Mutating a minibinder against a Nocardioides anti-sigma factor antagonist

The target was an anti-sigma factor antagonist from Nocardioides.

Target sequence: MSPAESDPTPDEALSFDVSIGERACVISATGDIDITTAERLRTRLLELADEGHVNQVLAFEGDVFLDSVGLGALVSIRRRLHVLGGALVLACSNDVVLRLLRLTSLDKVVAVHPTVEEALDREFAG

Starting binder sequence: MSREEFKAEQLEVFDEMRRNVRRNFREELAEYRRRGASAESERRLIRRYDRAERQIDEAEELIAQ

Predicted complex (target, then binder):
Amino acid sequence: MSPAESDPTPDEALSFDVSIGERACVISATGDIDITTAERLRTRLLELADEGHVNQVLAFEGDVFLDSVGLGALVSIRRRLHVLGGALVLACSNDVVLRLLRLTSLDKVVAVHPTVEEALDREFAG
Amino acid sequence: MSREEFKAEQLEVFDEMRRNVRRNFREELAEYRRRGASAESERRLIRRYDRAERQIDEAEELIAQ
Repeated sequence: MSPAESDPTPDEALSFDVSIGERACVISATGDIDITTAERLRTRLLELADEGHVNQVLAFEGDVFLDSVGLGALVSIRRRLHVLGGALVLACSNDVVLRLLRLTSLDKVVAVHPTVEEALDREFAG
Repeated sequence: MSREEFKAEQLEVFDEMRRNVRRNFREELAEYRRRGASAESERRLIRRYDRAERQIDEAEELIAQ
């Protein structure tokens, strides 16, 4: 049995599904958010911001890994969106991720809600 | 935002995370002791925060390369 195809693509480490709505852009992420993917995450989210989508919900779907490099990247992206007049909000119910946010007090910097619907309702009601 | 600006901001975030981890540890350990938490609970708390700080240090090393 082979756990991977012979030549896995870069998208398999971190993949995005983007849904553009009236209140915010929802980015559903699956995979690893770490040193190997942080730059790609930054590039994608800031490209959306340059297109005018400055209100963003990053939704952690399924199995997601987030380490301190990834968290630093998210905070930096959040700061940039704030300068542009927008916001970055997390939709996440993964206990490992929530613990990292709590231990570092970054749950006080980046708004976090259990679901996309709650994130939209609480942060981007309109 | 340039790659250099992004890196600089991440390093600043790591400093903030480290300060927060150290402060949160001191506060939570004091609370554990006030409520009479078991020695087992204290050891788990210490290991959890020690691991969190090591992960921040490792992330900083990776970004600095």

All structures and effects on binding described here came from computation, not experiment.

1. M17Q changed a methionine in the binder's first helix that lay against target residues S68, L71, T104 and L106. The mutant ranked far worse than the starting design, which was the initial reference. Glutamine only grazed those residues, and its polar amide was probably a poor partner for the two leucines.

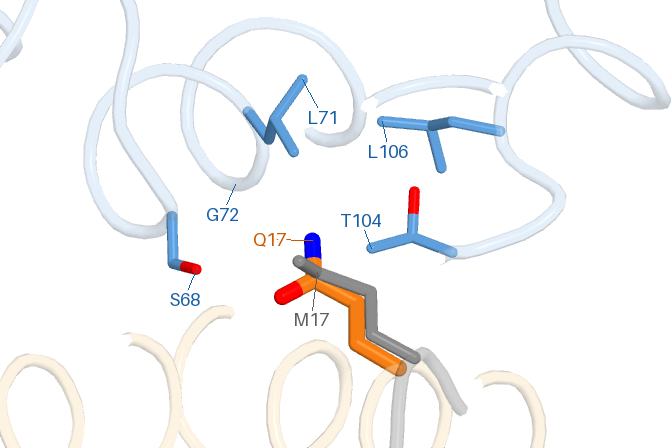
M17Q is shown with the old side chain in gray, the new one in orange, and target residues S68, L71, G72, T104 and L106 in blue. The close-ups each come from a single predicted structure, whose polar contacts are dashed; a bond that most other predictions lack is treated as absent in the text.

2. V13N replaced a first-helix valine that touched the target's G72 and V75. The ranking hardly moved, and the reference stayed. Asparagine still met target V75 and formed hydrogen bonds to S76, R79 and the G72 backbone, while binder M17 lost target L106. The new bonds may only have repaid the cost of burying a polar group.

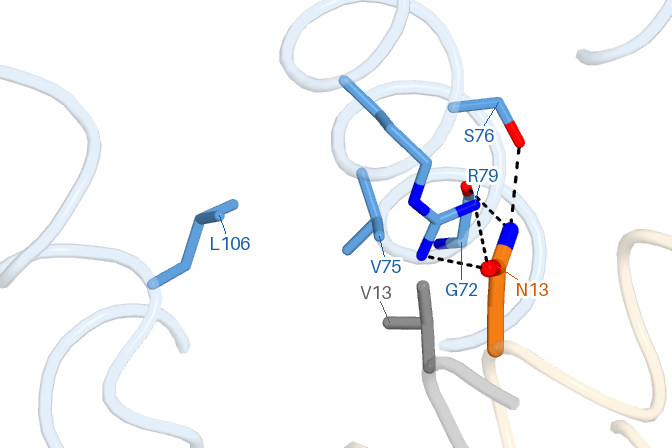
V13N is shown with target residues G72, V75, S76, R79 and L106.

3. Y49V altered a tyrosine in the binder's second helix that rested on target L103. This ranked far worse. Valine made no lasting contact with the target, and binder R48 also lost L103, although A52 now reached it. The short side chain presumably could not cover that leucine as the ring had.

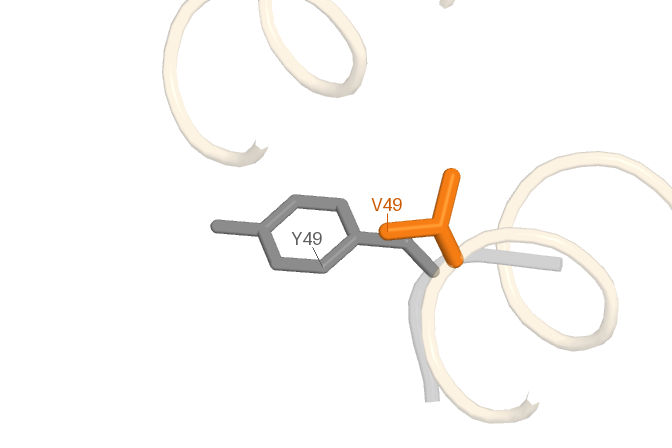
Y49V is shown with the old binder laid onto the new pose and no target residue near enough to draw.

4. Q10M exchanged a first-helix glutamine that touched target A73 and hydrogen-bonded to the backbone of V69. It ranked better and became the reference. Methionine gave up the hydrogen bond and lay across target G72 and A73, while binder F6 gained target A38 and E39, and binder I63 reached target I35. The flat helix surface left by glycine and alanine likely suited a flexible, nonpolar chain.

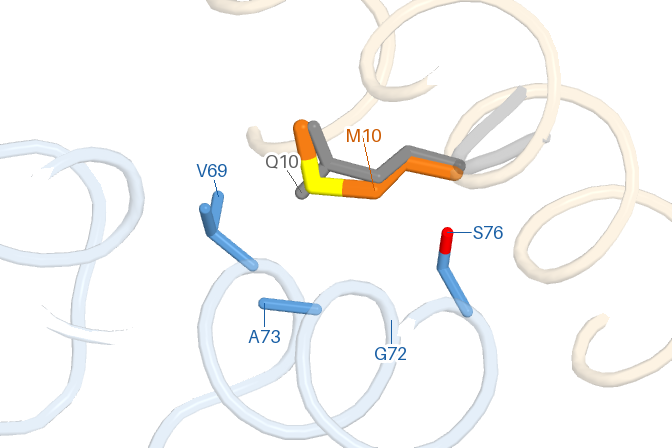
Q10M is shown with target residues V69, G72, A73 and S76.

5. L62Q, made with Q10M now in place, changed a second-helix leucine that leaned on target I35. The result ranked far worse. Glutamine met target V69 instead, and the binder shifted, with its M1 losing target R42 and R80. The nonpolar contact with I35 may have helped hold the binder in position.

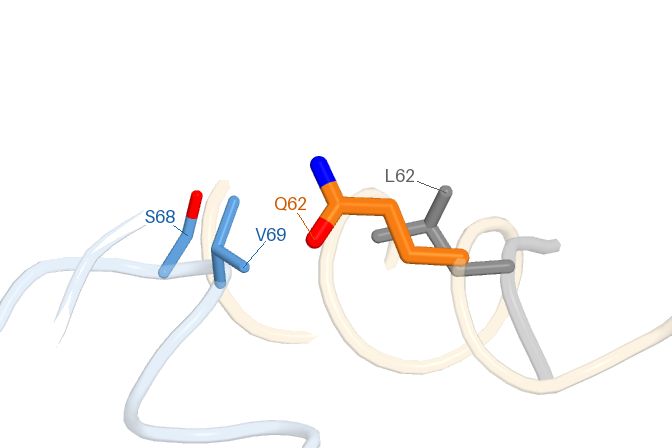
L62Q is shown by target S68 and V69, with the old binder laid onto the new pose.

6. M17L returned to the binder methionine that spanned target S68, L71, T104 and L106. It ranked worse than the reference. Leucine kept only L71. Together with M17Q, this suggested that the site needed both nonpolar character and the reach of a long, unbranched chain.

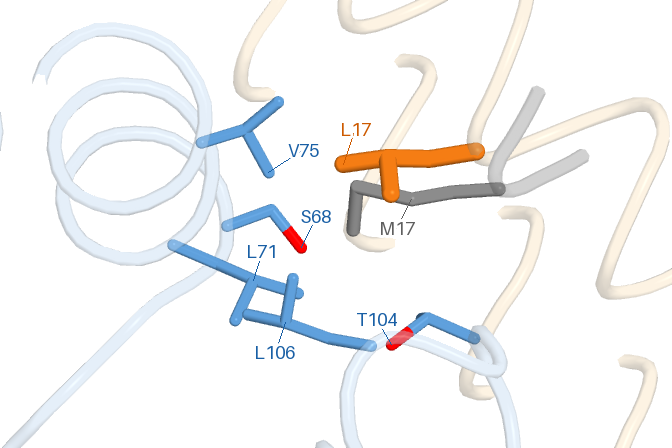
M17L is shown with target residues S68, L71, V75, T104 and L106.

7. Q55M replaced a second-helix glutamine that just brushed target S68. The mutant ranked far worse. Methionine contacted target S68, L100 and L103 and made a backbone hydrogen bond to S68, but binder M1 lost target R42 and R80, and binder F6 lost target A73. The local gains may have come at the expense of the first helix's fit.

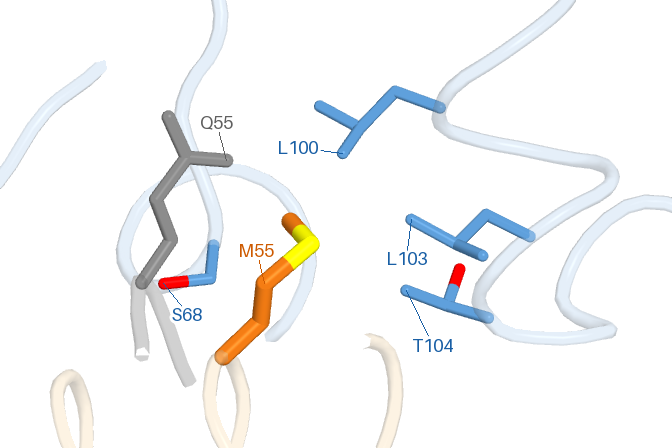
Q55M is shown with target residues S68, L100, L103 and T104.

8. M1N changed the binder's first residue, which sat in a loop, touched target L46 and R80, and made a backbone hydrogen bond to R42. This one ranked worse. Asparagine found no stable partner, and binder F6 lost target A73 and S76. The methionine side chain had probably helped tether this end of the binder.

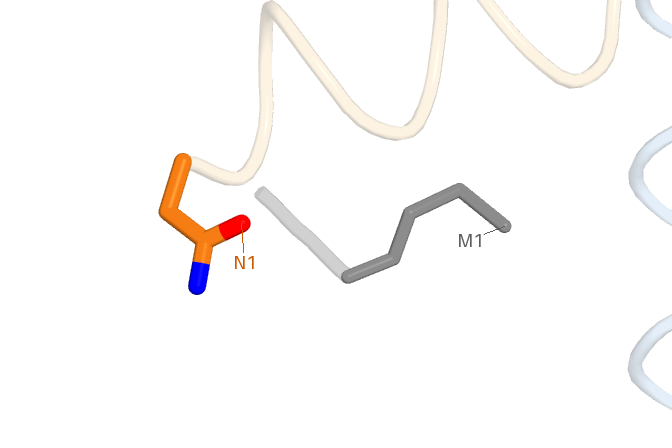
M1N is shown with the old binder laid onto the new pose and no target residue within drawing range.

9. A52F put a phenylalanine in place of a second-helix alanine that had only a glancing contact with target L103. It ranked far worse. The ring reached target L100, L103 and T104, yet binder M1 lost its bond to target R42, and binder F6 lost target A73 and S76. The added bulk may have levered the first helix out of its preferred fit.

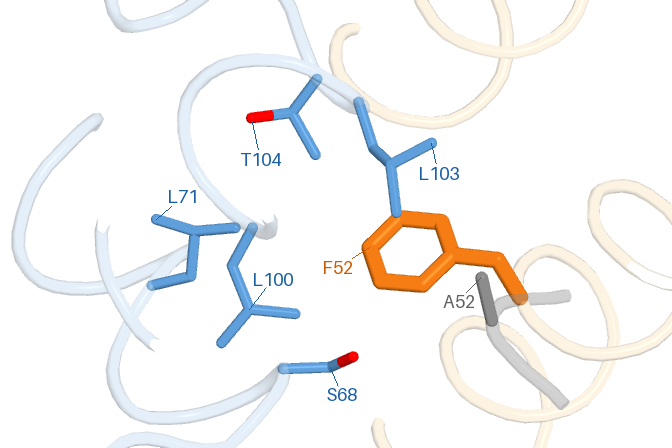
A52F is shown with target residues S68, L71, L100, L103 and T104.

10. V13F revisited the binder valine that sat over target G72 and V75. The mutant ranked far worse than the reference. Phenylalanine kept both contacts and added target L71 and L106, while binder M1 lost target R42 and R80, and binder F6 lost target A38. The ring was probably too large to fit without disturbing the rest of the helix.

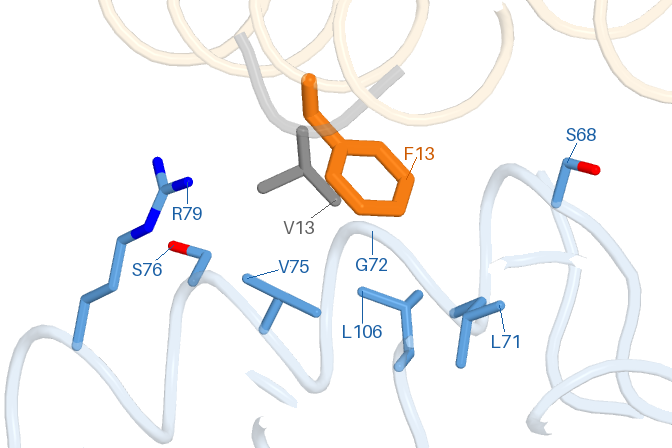
V13F is shown with target residues including L71, G72, V75 and L106.

11. V13Y swapped the same valine, on target G72 and V75, for tyrosine. This too ranked far worse. Tyrosine added contacts with target S76 and R79, including a hydrogen bond to the arginine, but binder M1 again lost target R42 and R80. With asparagine tolerated and both rings penalized, size seemed to matter more than polarity here.

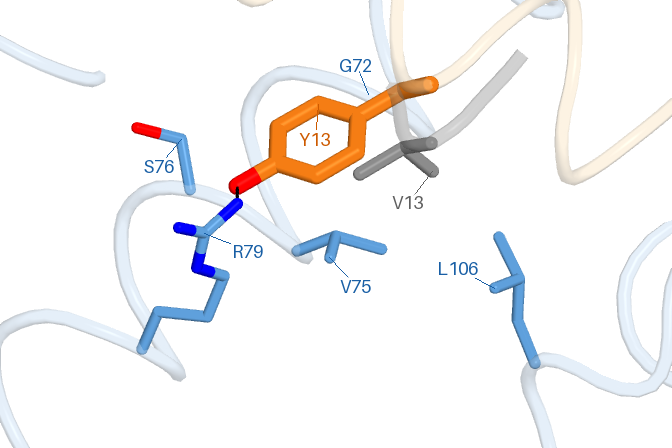
V13Y is shown with target residues G72, V75, S76, R79 and L106.

12. I56S changed a second-helix isoleucine that scarcely reached target S68. It ranked far worse, and the binder could not be placed reliably on the target. So faint a contact did not explain the result. The isoleucine may instead have supported the packing between the binder's own helices.

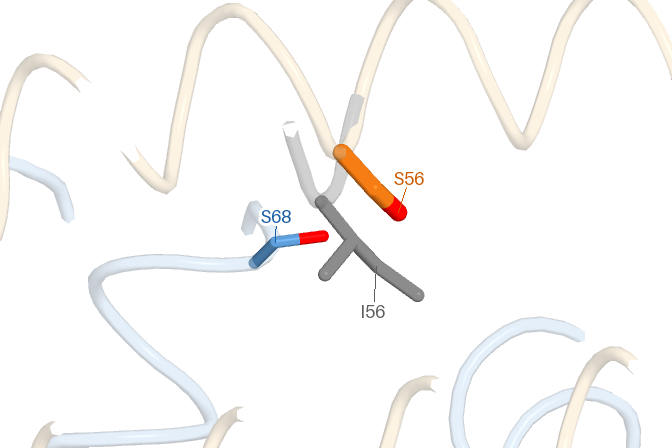
I56S is shown near target S68, with the mutant laid onto the earlier design's pose.

13. F6E replaced a first-helix phenylalanine that lay among target A38, E39, R42, A73, S76 and I77. The mutant ranked far worse. Glutamate formed a salt bridge with target R80 in place of all those contacts, and the pose shifted. A charge pair apparently could not substitute for a ring nestled between target helices.

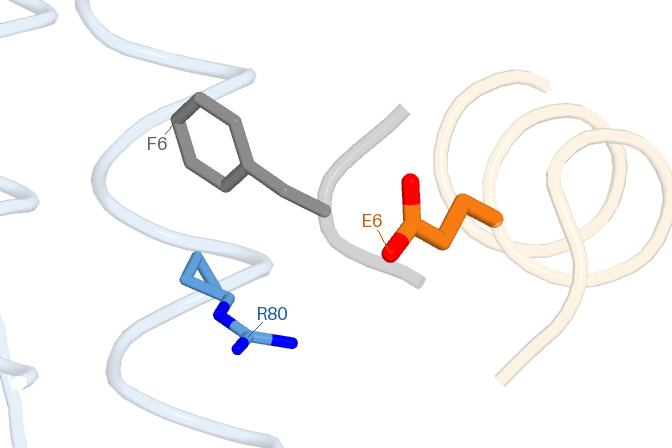
F6E is shown by target R80, with the old binder laid onto the new pose.

14. M10H altered the binder methionine introduced earlier, which covered target G72 and A73. Histidine ranked far worse and left the binding pose uncertain, so no new contacts could be assigned. A rigid, polar ring plausibly fit this close approach less well than either flexible chain, methionine or glutamine.

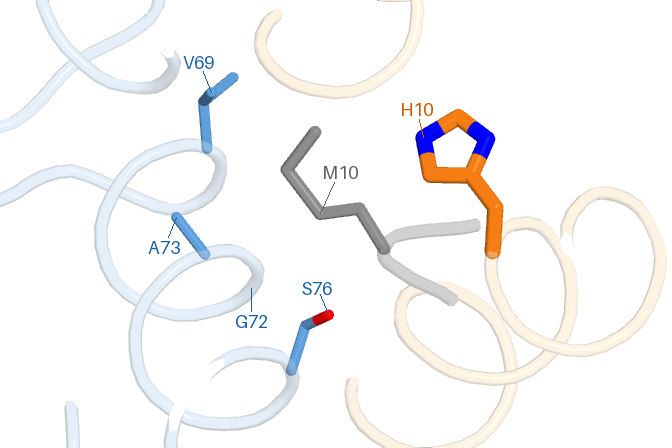
M10H is shown near target V69, G72, A73 and S76, with the mutant laid onto the earlier design's pose.

15. R48E reversed the charge of a second-helix arginine that touched target L103. The mutant ranked better and became the reference, carrying Q10M+R48E. Glutamate kept L103 and formed a salt bridge with target R99, which had been close to the binder's arginine in the starting design. Binder E28 also paired with R99, and binder N24 gained a hydrogen bond to the target's R102 backbone. Offering R99 an opposite charge was the likely benefit.

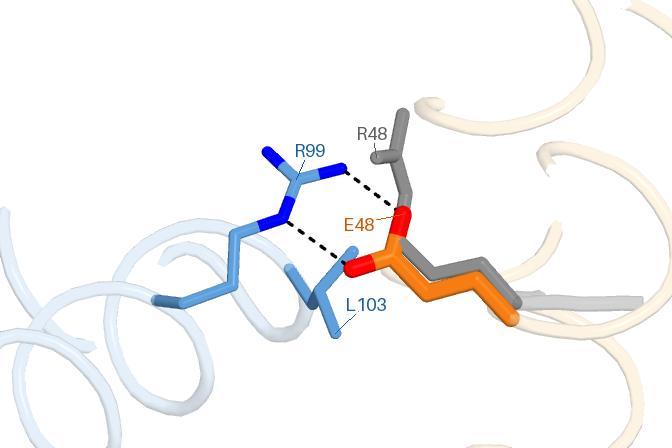
R48E is shown with target residues R99 and L103.

16. A59I enlarged a second-helix alanine that sat against target S68 and V69. Compared with the new reference it ranked far worse, and no dependable pose emerged. There was probably too little room for a branched side chain.

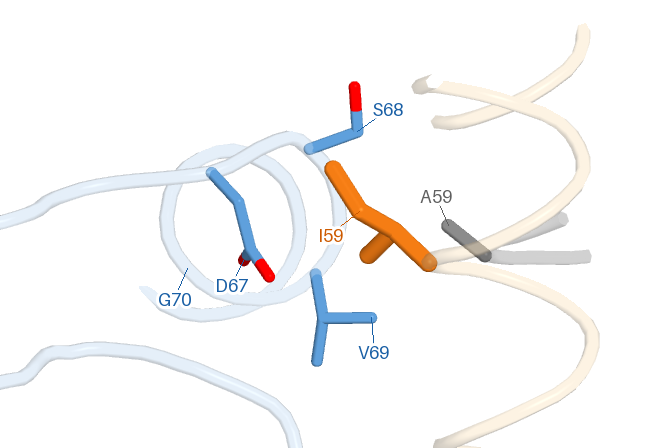
A59I is shown near target D67, S68, V69 and G70, with the mutant laid onto the earlier design's pose.

17. Q55M was tried again on the current reference, where the binder's glutamine now contacted target D67 and S68. It ranked worse. Methionine kept only D67, and binder M1 lost target R42, L46 and R80. In both backgrounds the mutation loosened the binder's distant N-terminus, which may have contributed to the decline.

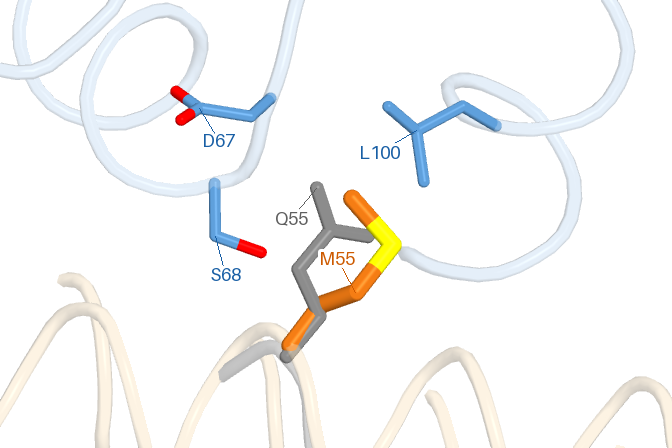
Q55M is shown with target residues D67, S68 and L100.

18. F14L changed a first-helix phenylalanine that rested on target S68 and V69. The mutant ranked about level with the reference and was not carried forward. Leucine kept S68, while binder I63 picked up target V69, perhaps making up for the missing ring.

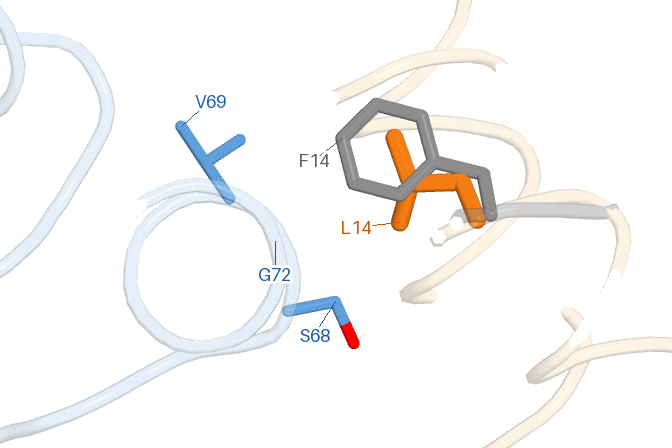
F14L is shown with target residues S68, V69 and G72.

The best design overall was Q10M+R48E. It ranked far better than the starting binder, and its interface was predicted with confidence.

Final binder sequence: MSREEFKAEMLEVFDEMRRNVRRNFREELAEYRRRGASAESERRLIREYDRAERQIDEAEELIAQ

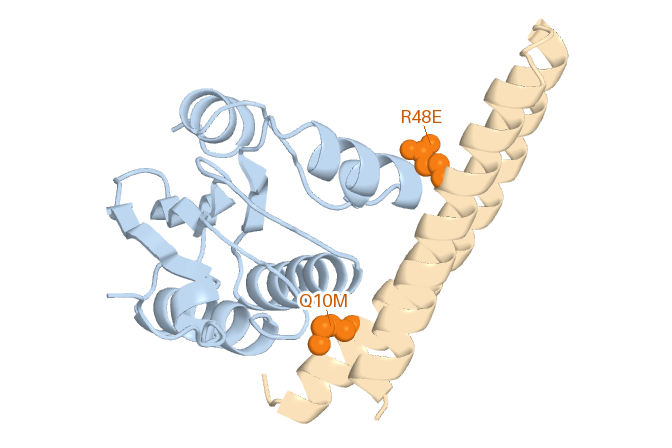
The final complex is shown with the target in pale blue, the binder in pale orange, and the side chains changed by Q10M+R48E as orange spheres.

For this target, the predictions favored a mostly nonpolar stripe along the binder's first helix. It comprised an aromatic ring at position 6 between target helices, a flexible methionine at 10 over target G72 and A73, a compact residue at 13, and a methionine at 17 reaching target L71 and L106. Position 14 accepted either phenylalanine or leucine. Outside that stripe, binder M1, Y49 and L62 appeared to serve as anchors on target L46, L103 and I35, respectively.

Around this core, the favored design met the target's arginines with acidic side chains: binder E28 and E48 at R99, and binder E12 and E16 at R79. Binder N20 and N24 added hydrogen bonds along target residues 102 to 105. Of these positions, only 48 was tested by mutation.

The predictions disfavored polar replacements at binder positions 1, 6, 17, 56 and 62, histidine at 10, leucine at 17, valine at 49, methionine at 55, and extra bulk at 13, 52 and 59. Several mutants gained local contacts yet ranked far worse, so a new side chain was best judged by its effect on the whole modelled interface.